Student: This site on bacterial signal peptidase I combines an exposed strand edge, nonpolar side chains and charged groups. How does a binder satisfy the backbone's hydrogen bonds while covering the greasy surface around them?

The target is: MFPTFKSGQHVLVSRAYWLVGPIKDNDVVVLTDTGPTGYIIKRVMWSAGETVNWKWAPENYDIRKGPFVVPPGCVYVLGDNRPESEDSRKFGPRKVEEILGKVLVR

The starting 91-residue minibinder is: SLSDEEARRIVAEMAGMSDEEIARRLASLSRREILEVLVEAVENIERYEELFPRLLEILSKLFGRPLGMEYVVAHIEDGGVRAQPVRLANQ

In silico complex, binder last:
């Protein structure tokens, strides 16, 4: 997520959606992951039912099938450091159950 | 909402207060302002190591909900994050 968040930084993550609101587009979320840290941090770019911009669609998506639409119960996430990020372009949409919470910013 | 300077000042002041004084101060803030104080406390967690857990415990009582299960402090690392559950002082 460079430069939005830097290595060594501490951030507050909330899943108190009754207080901080539901997850929406442009929110930053922490997701469960199978990697060495167990979690990744990404930005929600598209939510369920929305059409993913063609230039950010999954890498091997066949555009002849029509636009890529985010499945129900999922979000489509990108890292802010686009060239360096492994995100939904590679692993596809993520289920909302995989979201630990959203990152609170001032 | 609070400016960066106001949030930093409030957090610094709270670090020297009793739990009762903190509760009164938080009760005087809007929900948005409370969240801004929490974010500031977490951003400076190495300086105020015990403040954030204290704030959550006090707020849990004020809201009547166990906030410790709904908040996590995450440490940004190369290629991911390390998430730690909040440990309340009276656990």
């Amino acid at each position: 997520m460079f430069p939005t968040f830097k290595s060594g930084q501490h951030v507050l993550v909330s899943r108190a959606y009754w207080l901080v609101g539901p997850i929406k587009d442009n929110d930053v979320v922490v997701l469960t992951d199978t990697g060495p840290t167990g979690y990744i941090i990404k930005r929600v770019m598209w939510s369920a039912g929305e059409t993913v911009n063609w230039k950010w669609a999954p890498e091997n998506y066949d555009i002849r099938k029509g636009p890529f639409v985010v499945p129900p119960g999922c979000v489509y996430v990108l890292g802010d450091n686009r060239p360096e990020s492994e995100d939904s372009r590679k692993f596809g949409p993520r289920k909302v159950e995989e979201i630990l919470g959203k990152v609170l910013v001032r | 909402s609070l400016s960066d300077e106001e949030a930093r000042r409030i957090v610094a002041e709270m670090a020297g207060m009793s739990d009762e004084e903190i509760a009164r101060r938080l009760a005087s803030l809007s929900r948005r302002e409370i969240l801004e104080v929490l974010v500031e406390a977490v951003e400076n967690i190495e300086r105020y190591e015990e403040l954030f857990p204290r704030l959550l415990e006090i707020l849990s009582k004020l809201f009547g909900r166990p906030l410790g299960m709904e908040y996590v402090v995450a440490h940004i690392e190369d290629g991911g994050v390390r998430a730690q559950p909040v440990r309340l002082a009276n656990q």

Tutor: We can compare each mutant with the baseline, the best design up to that point. All structures and effects here come from a prediction model, so real binding may differ.

Student: What does Met69Pro do, in the binder loop before strand 1?

Tutor: Predicted affinity increases, and this mutant becomes the baseline. Proline keeps the backbone hydrogen bond that methionine makes to target Arg15, so the contacts don't explain the gain. Its ring may stiffen the loop in a suitable shape.

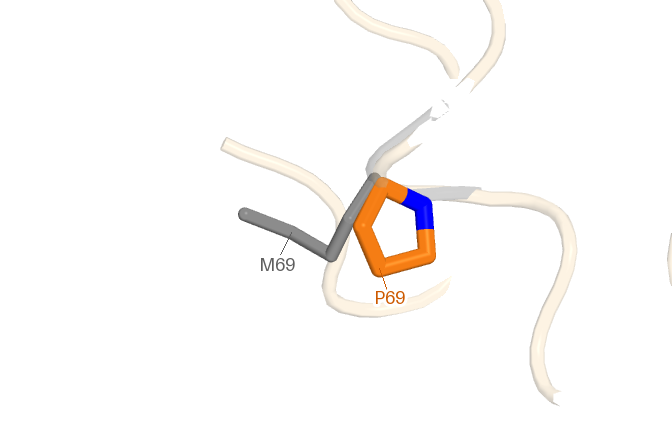
Met69Pro, with the old side chain gray and the new one orange; target residues, blue in close-ups, are too distant to appear here. Each close-up shows one of several predicted models, with close polar atoms joined by dashes; the discussion ignores those that don't recur across predictions.

Student: And Val73Leu, in strand 1?

Tutor: The predicted effect is negative, so valine stays. Either residue rests against target His10, but with leucine, binder Glu46 loses contact with His10 and binder Ile76 with target Phe5. The longer side chain may unsettle its neighbours.

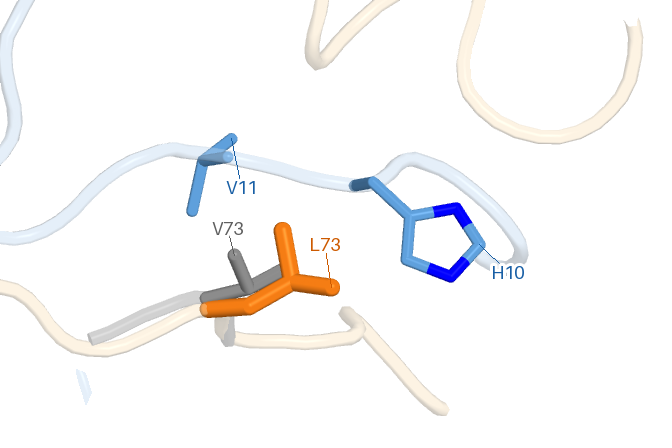
Val73Leu beside target His10 and Val11.

Student: What about His75Thr, further along that strand?

Tutor: Predicted affinity is about unchanged, and histidine stays. Threonine still touches target Gly8 and His10, trading a hydrogen bond to the Gly8 backbone for one to His10. Binder Glu46 also gains a hydrogen bond to His10, while binder Val73 loses His10 and binder Ile76 loses target Ile41. These shifts may cancel.

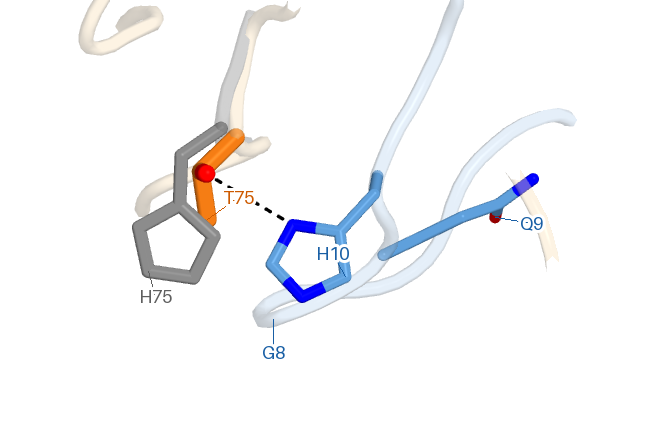
His75Thr with target Gly8, Gln9 and His10.

Student: How does the loop change Arg65Tyr fare?

Tutor: Predicted affinity decreases, so it is dropped. Both side chains lie against target Trp18, and the contacts offer no clear cause. Placing an aromatic ring beside a tryptophan does not guarantee a gain.

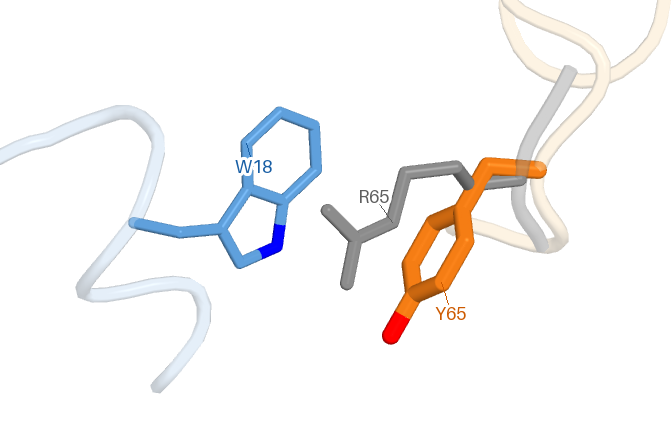
Arg65Tyr next to target Trp18.

Student: What happens with Ala83Val, in strand 2?

Tutor: The predicted effect is positive, and valine joins the baseline. Alanine touches only target Tyr39, whereas valine also reaches target Leu100, and binder Val81 now meets target Val30. The added methyl groups probably fill out this nonpolar patch.

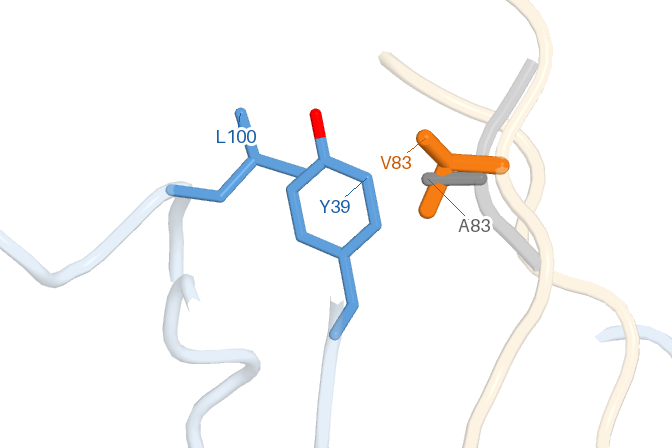
Ala83Val with target Tyr39 and Leu100.

Student: And Glu70Gln, just before strand 1?

Tutor: It decreases predicted affinity, so glutamate remains. Glutamine preserves the backbone pairing with target Arg15, the contacts with Arg15 and Ala16, and the hydrogen bond to target Trp18. Losing a negative charge near Arg15 may be the cost. Binder Val81 also leaves target Val30, although binder Glu40 and Glu43 gain salt bridges to target Arg106.

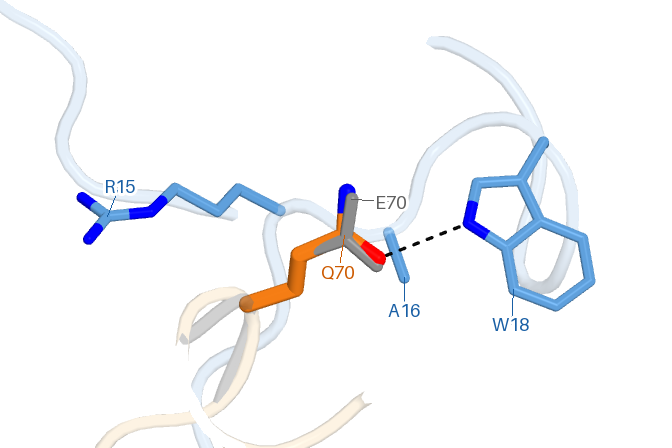
Glu70Gln among target Arg15, Ala16 and Trp18.

Student: What does Val42Ala do in helix 3?

Tutor: The predicted effect is neutral, and the baseline stands. Valine touches target His10, Val11 and Leu12, while alanine reaches only Leu12. That suggests the lost contacts contribute little from this position.

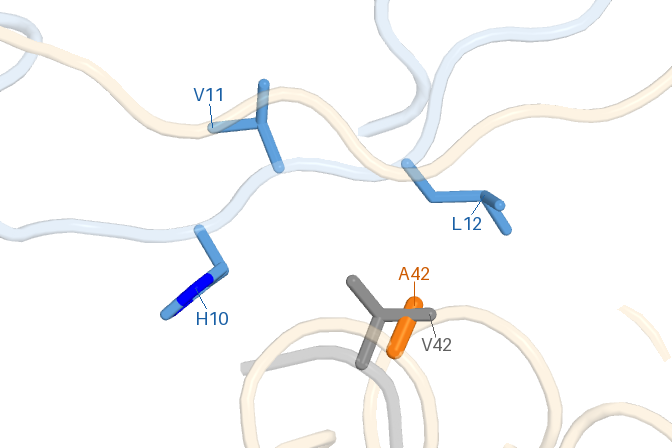
Val42Ala facing target His10, Val11 and Leu12.

Student: And Glu46His, in the same helix?

Tutor: Predicted affinity decreases, and the change is discarded. Glutamate leans on target His10, but histidine finds no lasting partner, and binder Val81 loses target Val30. New contacts from binder Glu36 and Glu40 to target Arg106 apparently don't compensate.

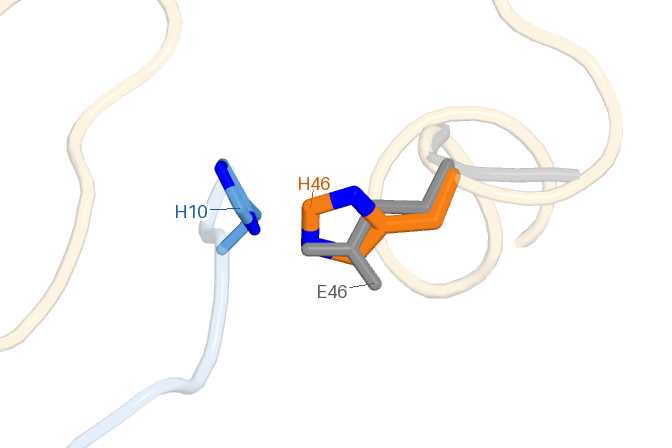
Glu46His near target His10.

Student: What about Ser3Phe, near the binder's amino terminus?

Tutor: Its predicted effect is negative, so serine stays. Serine makes a backbone hydrogen bond to target Arg106, whereas phenylalanine has no stable contact. Binder Arg8 also moves near Arg106, where repulsion may offset the salt bridges gained by binder Glu40 and Glu43. Again, binder Val81 loses target Val30.

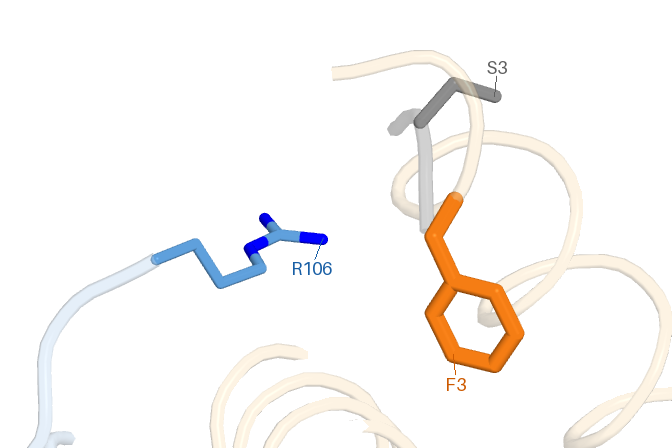
Ser3Phe with target Arg106.

Student: How does Val83Tyr compare, in strand 2?

Tutor: Predicted affinity decreases sharply, and valine is kept. Tyrosine retains target Tyr39 and Leu100 and reaches target Val30, but binder Val81 loses that same partner. Since valine beats both alanine and tyrosine, the space seems to suit a modest nonpolar group, with a large ring probably crowding it.

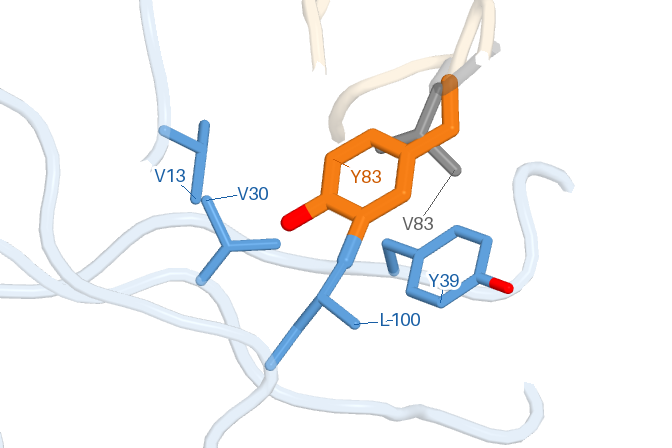
Val83Tyr among target Val13, Val30, Tyr39 and Leu100.

Student: And Glu43Thr, in helix 3?

Tutor: Predicted affinity holds roughly steady, leaving the baseline as it is. Both residues only graze target His10, so there seems little to gain or lose.

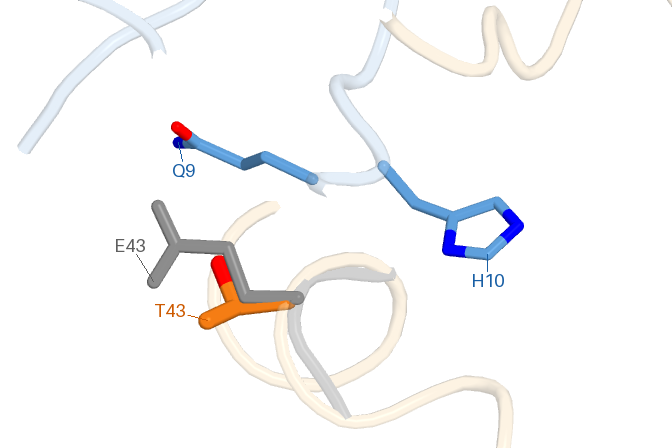
Glu43Thr near target Gln9 and His10.

Student: What does His75Arg do in strand 1?

Tutor: It increases predicted affinity and is carried forward. Arginine still lies against target Gly8 and His10 but gives up histidine's hydrogen bond to the Gly8 backbone. Threonine also loses that bond without penalty, so it looks dispensable. A new hydrogen bond from binder Gln84 to target His10 may contribute to the gain.

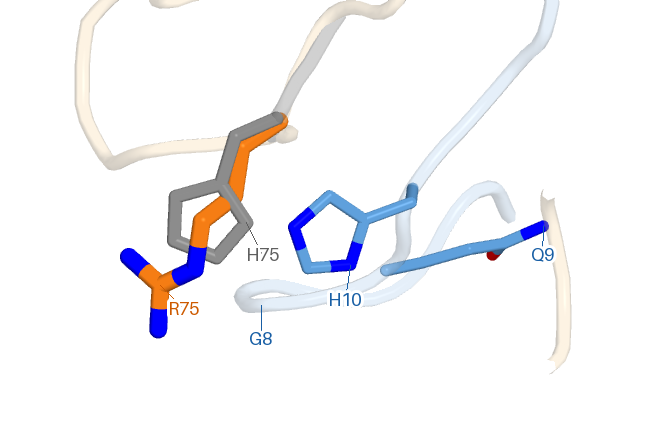
His75Arg with target Gly8, Gln9 and His10.

Student: What about Leu2Glu, near the terminus, together with Leu35Tyr in helix 3?

Tutor: The pair has a negative predicted effect, and neither is kept. Binder position 2 has no lasting target contact either way. At 35, leucine touches target Val20, while tyrosine shifts to target Leu104 and Val105 and hydrogen-bonds to the Val105 backbone. Binder Arg8 also approaches the like charge of target Arg106. Leaving Val20 or adding repulsion could matter, but neither change can be blamed alone.

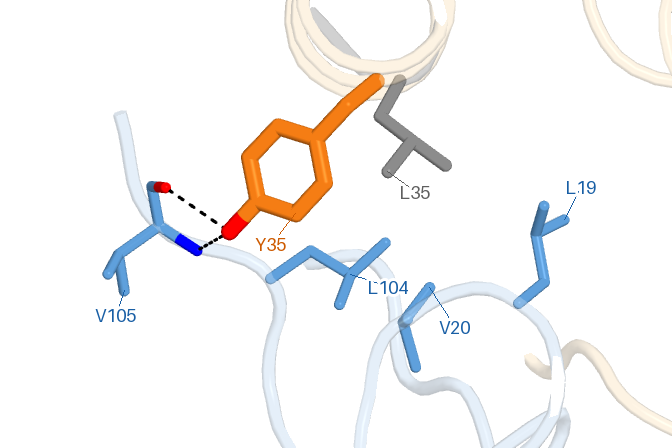
Leu35Tyr with target Leu19, Val20, Leu104 and Val105.

Student: And Tyr71Phe with Val72Ala, both in strand 1?

Tutor: Predicted affinity increases, and both enter the baseline. Phenylalanine covers target Leu12, Ser14 and Ala16 as tyrosine does, without the hydrogen bond to Ser14. Alanine preserves the backbone pairing with target Val13. Binder Glu70 gains a backbone hydrogen bond to Ser14 and binder Val83 regains target Leu100, while Glu70's packing against target Arg15 and binder Gln84's bond to target His10 disappear. The strand may settle better with smaller side chains, though the credit belongs to the pair.

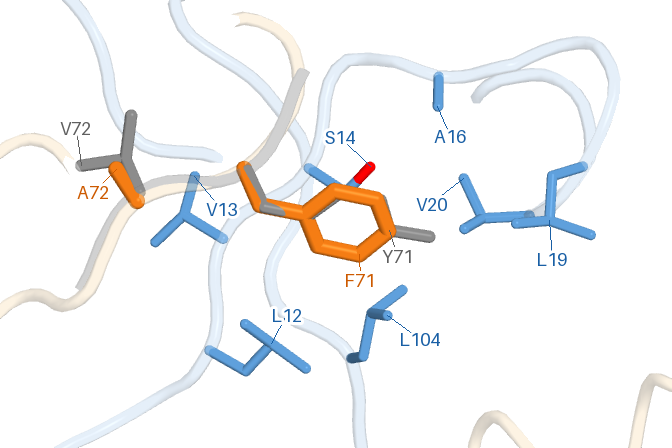
Tyr71Phe and Val72Ala, with target residues including Leu12, Val13, Ser14 and Ala16.

Student: How does Val42Leu fare in helix 3?

Tutor: The predicted effect is negative, so valine remains. Like alanine, leucine keeps target Leu12 and loses His10 and Val11. Here, though, binder Ile45 and Glu46 also lose target His10, and binder Ile76 loses target Val11. Because alanine is tolerated, the likely problem is extra bulk displacing these neighbours.

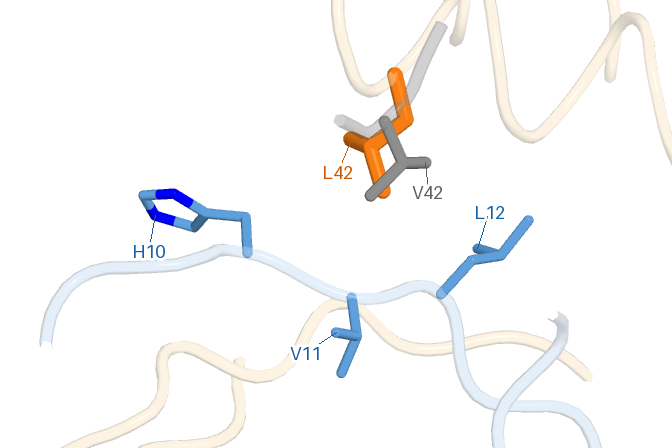
Val42Leu facing target His10, Val11 and Leu12.

Student: What does Glu5Ala do in helix 1?

Tutor: Predicted affinity is essentially the same, and the change isn't adopted. Neither residue makes a persistent contact with the target.

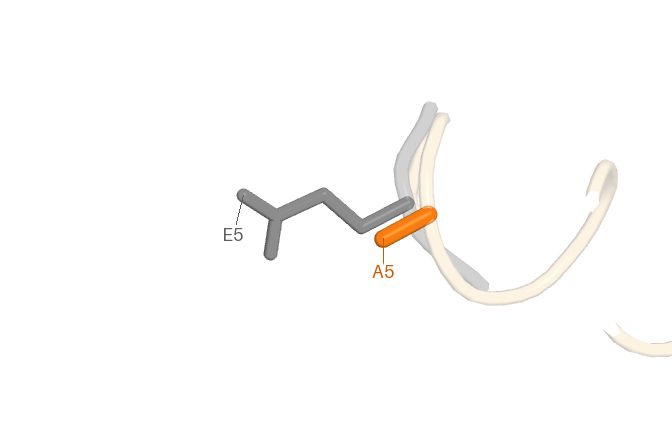
Glu5Ala, with no target residue near enough to draw.

Student: And Glu5Ala combined with Met14Phe, in the same helix?

Tutor: Together their predicted effect is neutral, so the baseline stands. Neither position engages the target consistently, before or after.

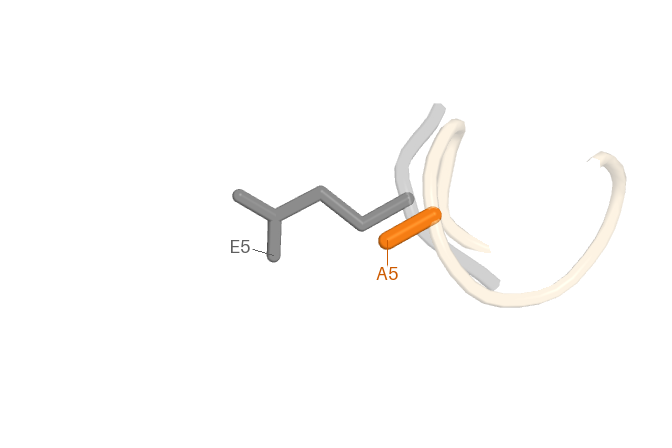
Glu5Ala in the double mutant, with no target residue within drawing range.

Student: What about Met14Phe alone?

Tutor: It leaves predicted affinity about level, and methionine stays. The ring finds no more of a target partner than methionine does. With each change neutral alone, the pair is unlikely to hide opposing effects.

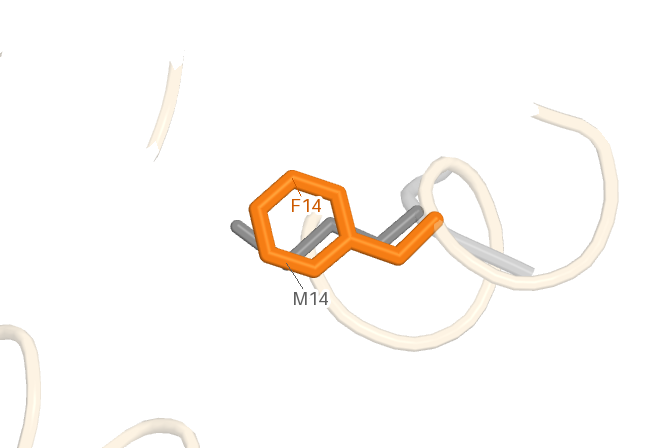
Met14Phe, with no target residue close enough to show.

Student: And Leu67Glu, in the loop before strand 1?

Tutor: The predicted effect is strongly negative, so leucine is kept. Leucine lies against target Trp18, while glutamate holds no stable contact. Binder Phe63 also loses target Trp18 and Leu19, and binder Glu70 loses its hydrogen bond to Trp18. A carboxylate is costly to remove from water, and it probably disrupts this whole nonpolar cluster.

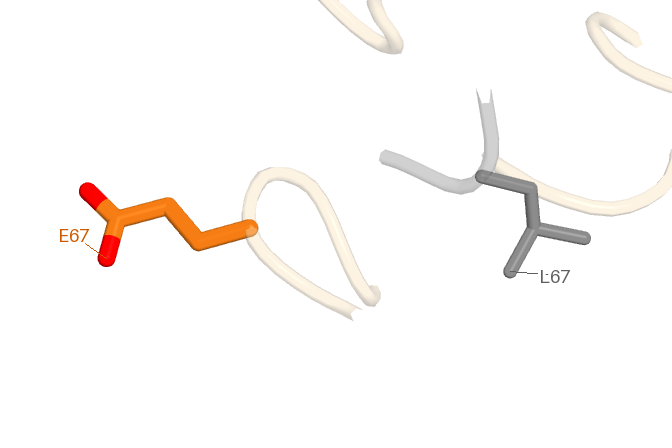
Leu67Glu, with the old binder superimposed on the new pose and no target residue close enough to draw.

Student: Which design comes out best overall?

Tutor: The one carrying Met69Pro, Tyr71Phe, Val72Ala, His75Arg and Ala83Val. Its predicted affinity is far above that of the starting design, and its interface is modelled with confidence.

Its sequence is: SLSDEEARRIVAEMAGMSDEEIARRLASLSRREILEVLVEAVENIERYEELFPRLLEILSKLFGRPLGPEFAVARIEDGGVRVQPVRLANQ

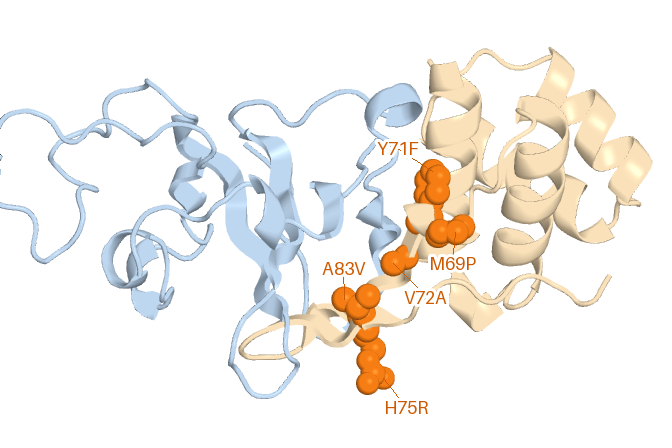
The whole final complex, with the target pale blue, the binder pale orange and side chains that differ from the start as orange spheres.

Student: So what does this target want from a binder?

Tutor: The predictions favor backbone pairing flanked by well-fitted nonpolar side chains. Binder positions 70, 72, 74 and 76 pair with the target from Gly8 to Arg15, and binder Val81 pairs with target Tyr39. Binder Ile76 sits among target Phe5, Val11 and Ile41, while binder Leu35 covers target Leu19 and Val20.

Around target Trp18, they favor a nonpolar Leu67 beside Phe63 on the binder, along with arginine at 65, proline at 69 and glutamate at 70. Near target His10, the preferred binder residues are glutamate at 46, valine at 73, arginine at 75 and something small at 42. Phenylalanine at 71 and alanine at 72 are favored as a pair, valine at 83 suits target Tyr39 and Leu100, and serine beats phenylalanine at 3, beside target Arg106.

The changes at binder positions 5 and 14 make little difference. The predictions disfavor lengthening valine to leucine at 42 or 73 and, above all, a large ring at 83 or a negative charge at 67.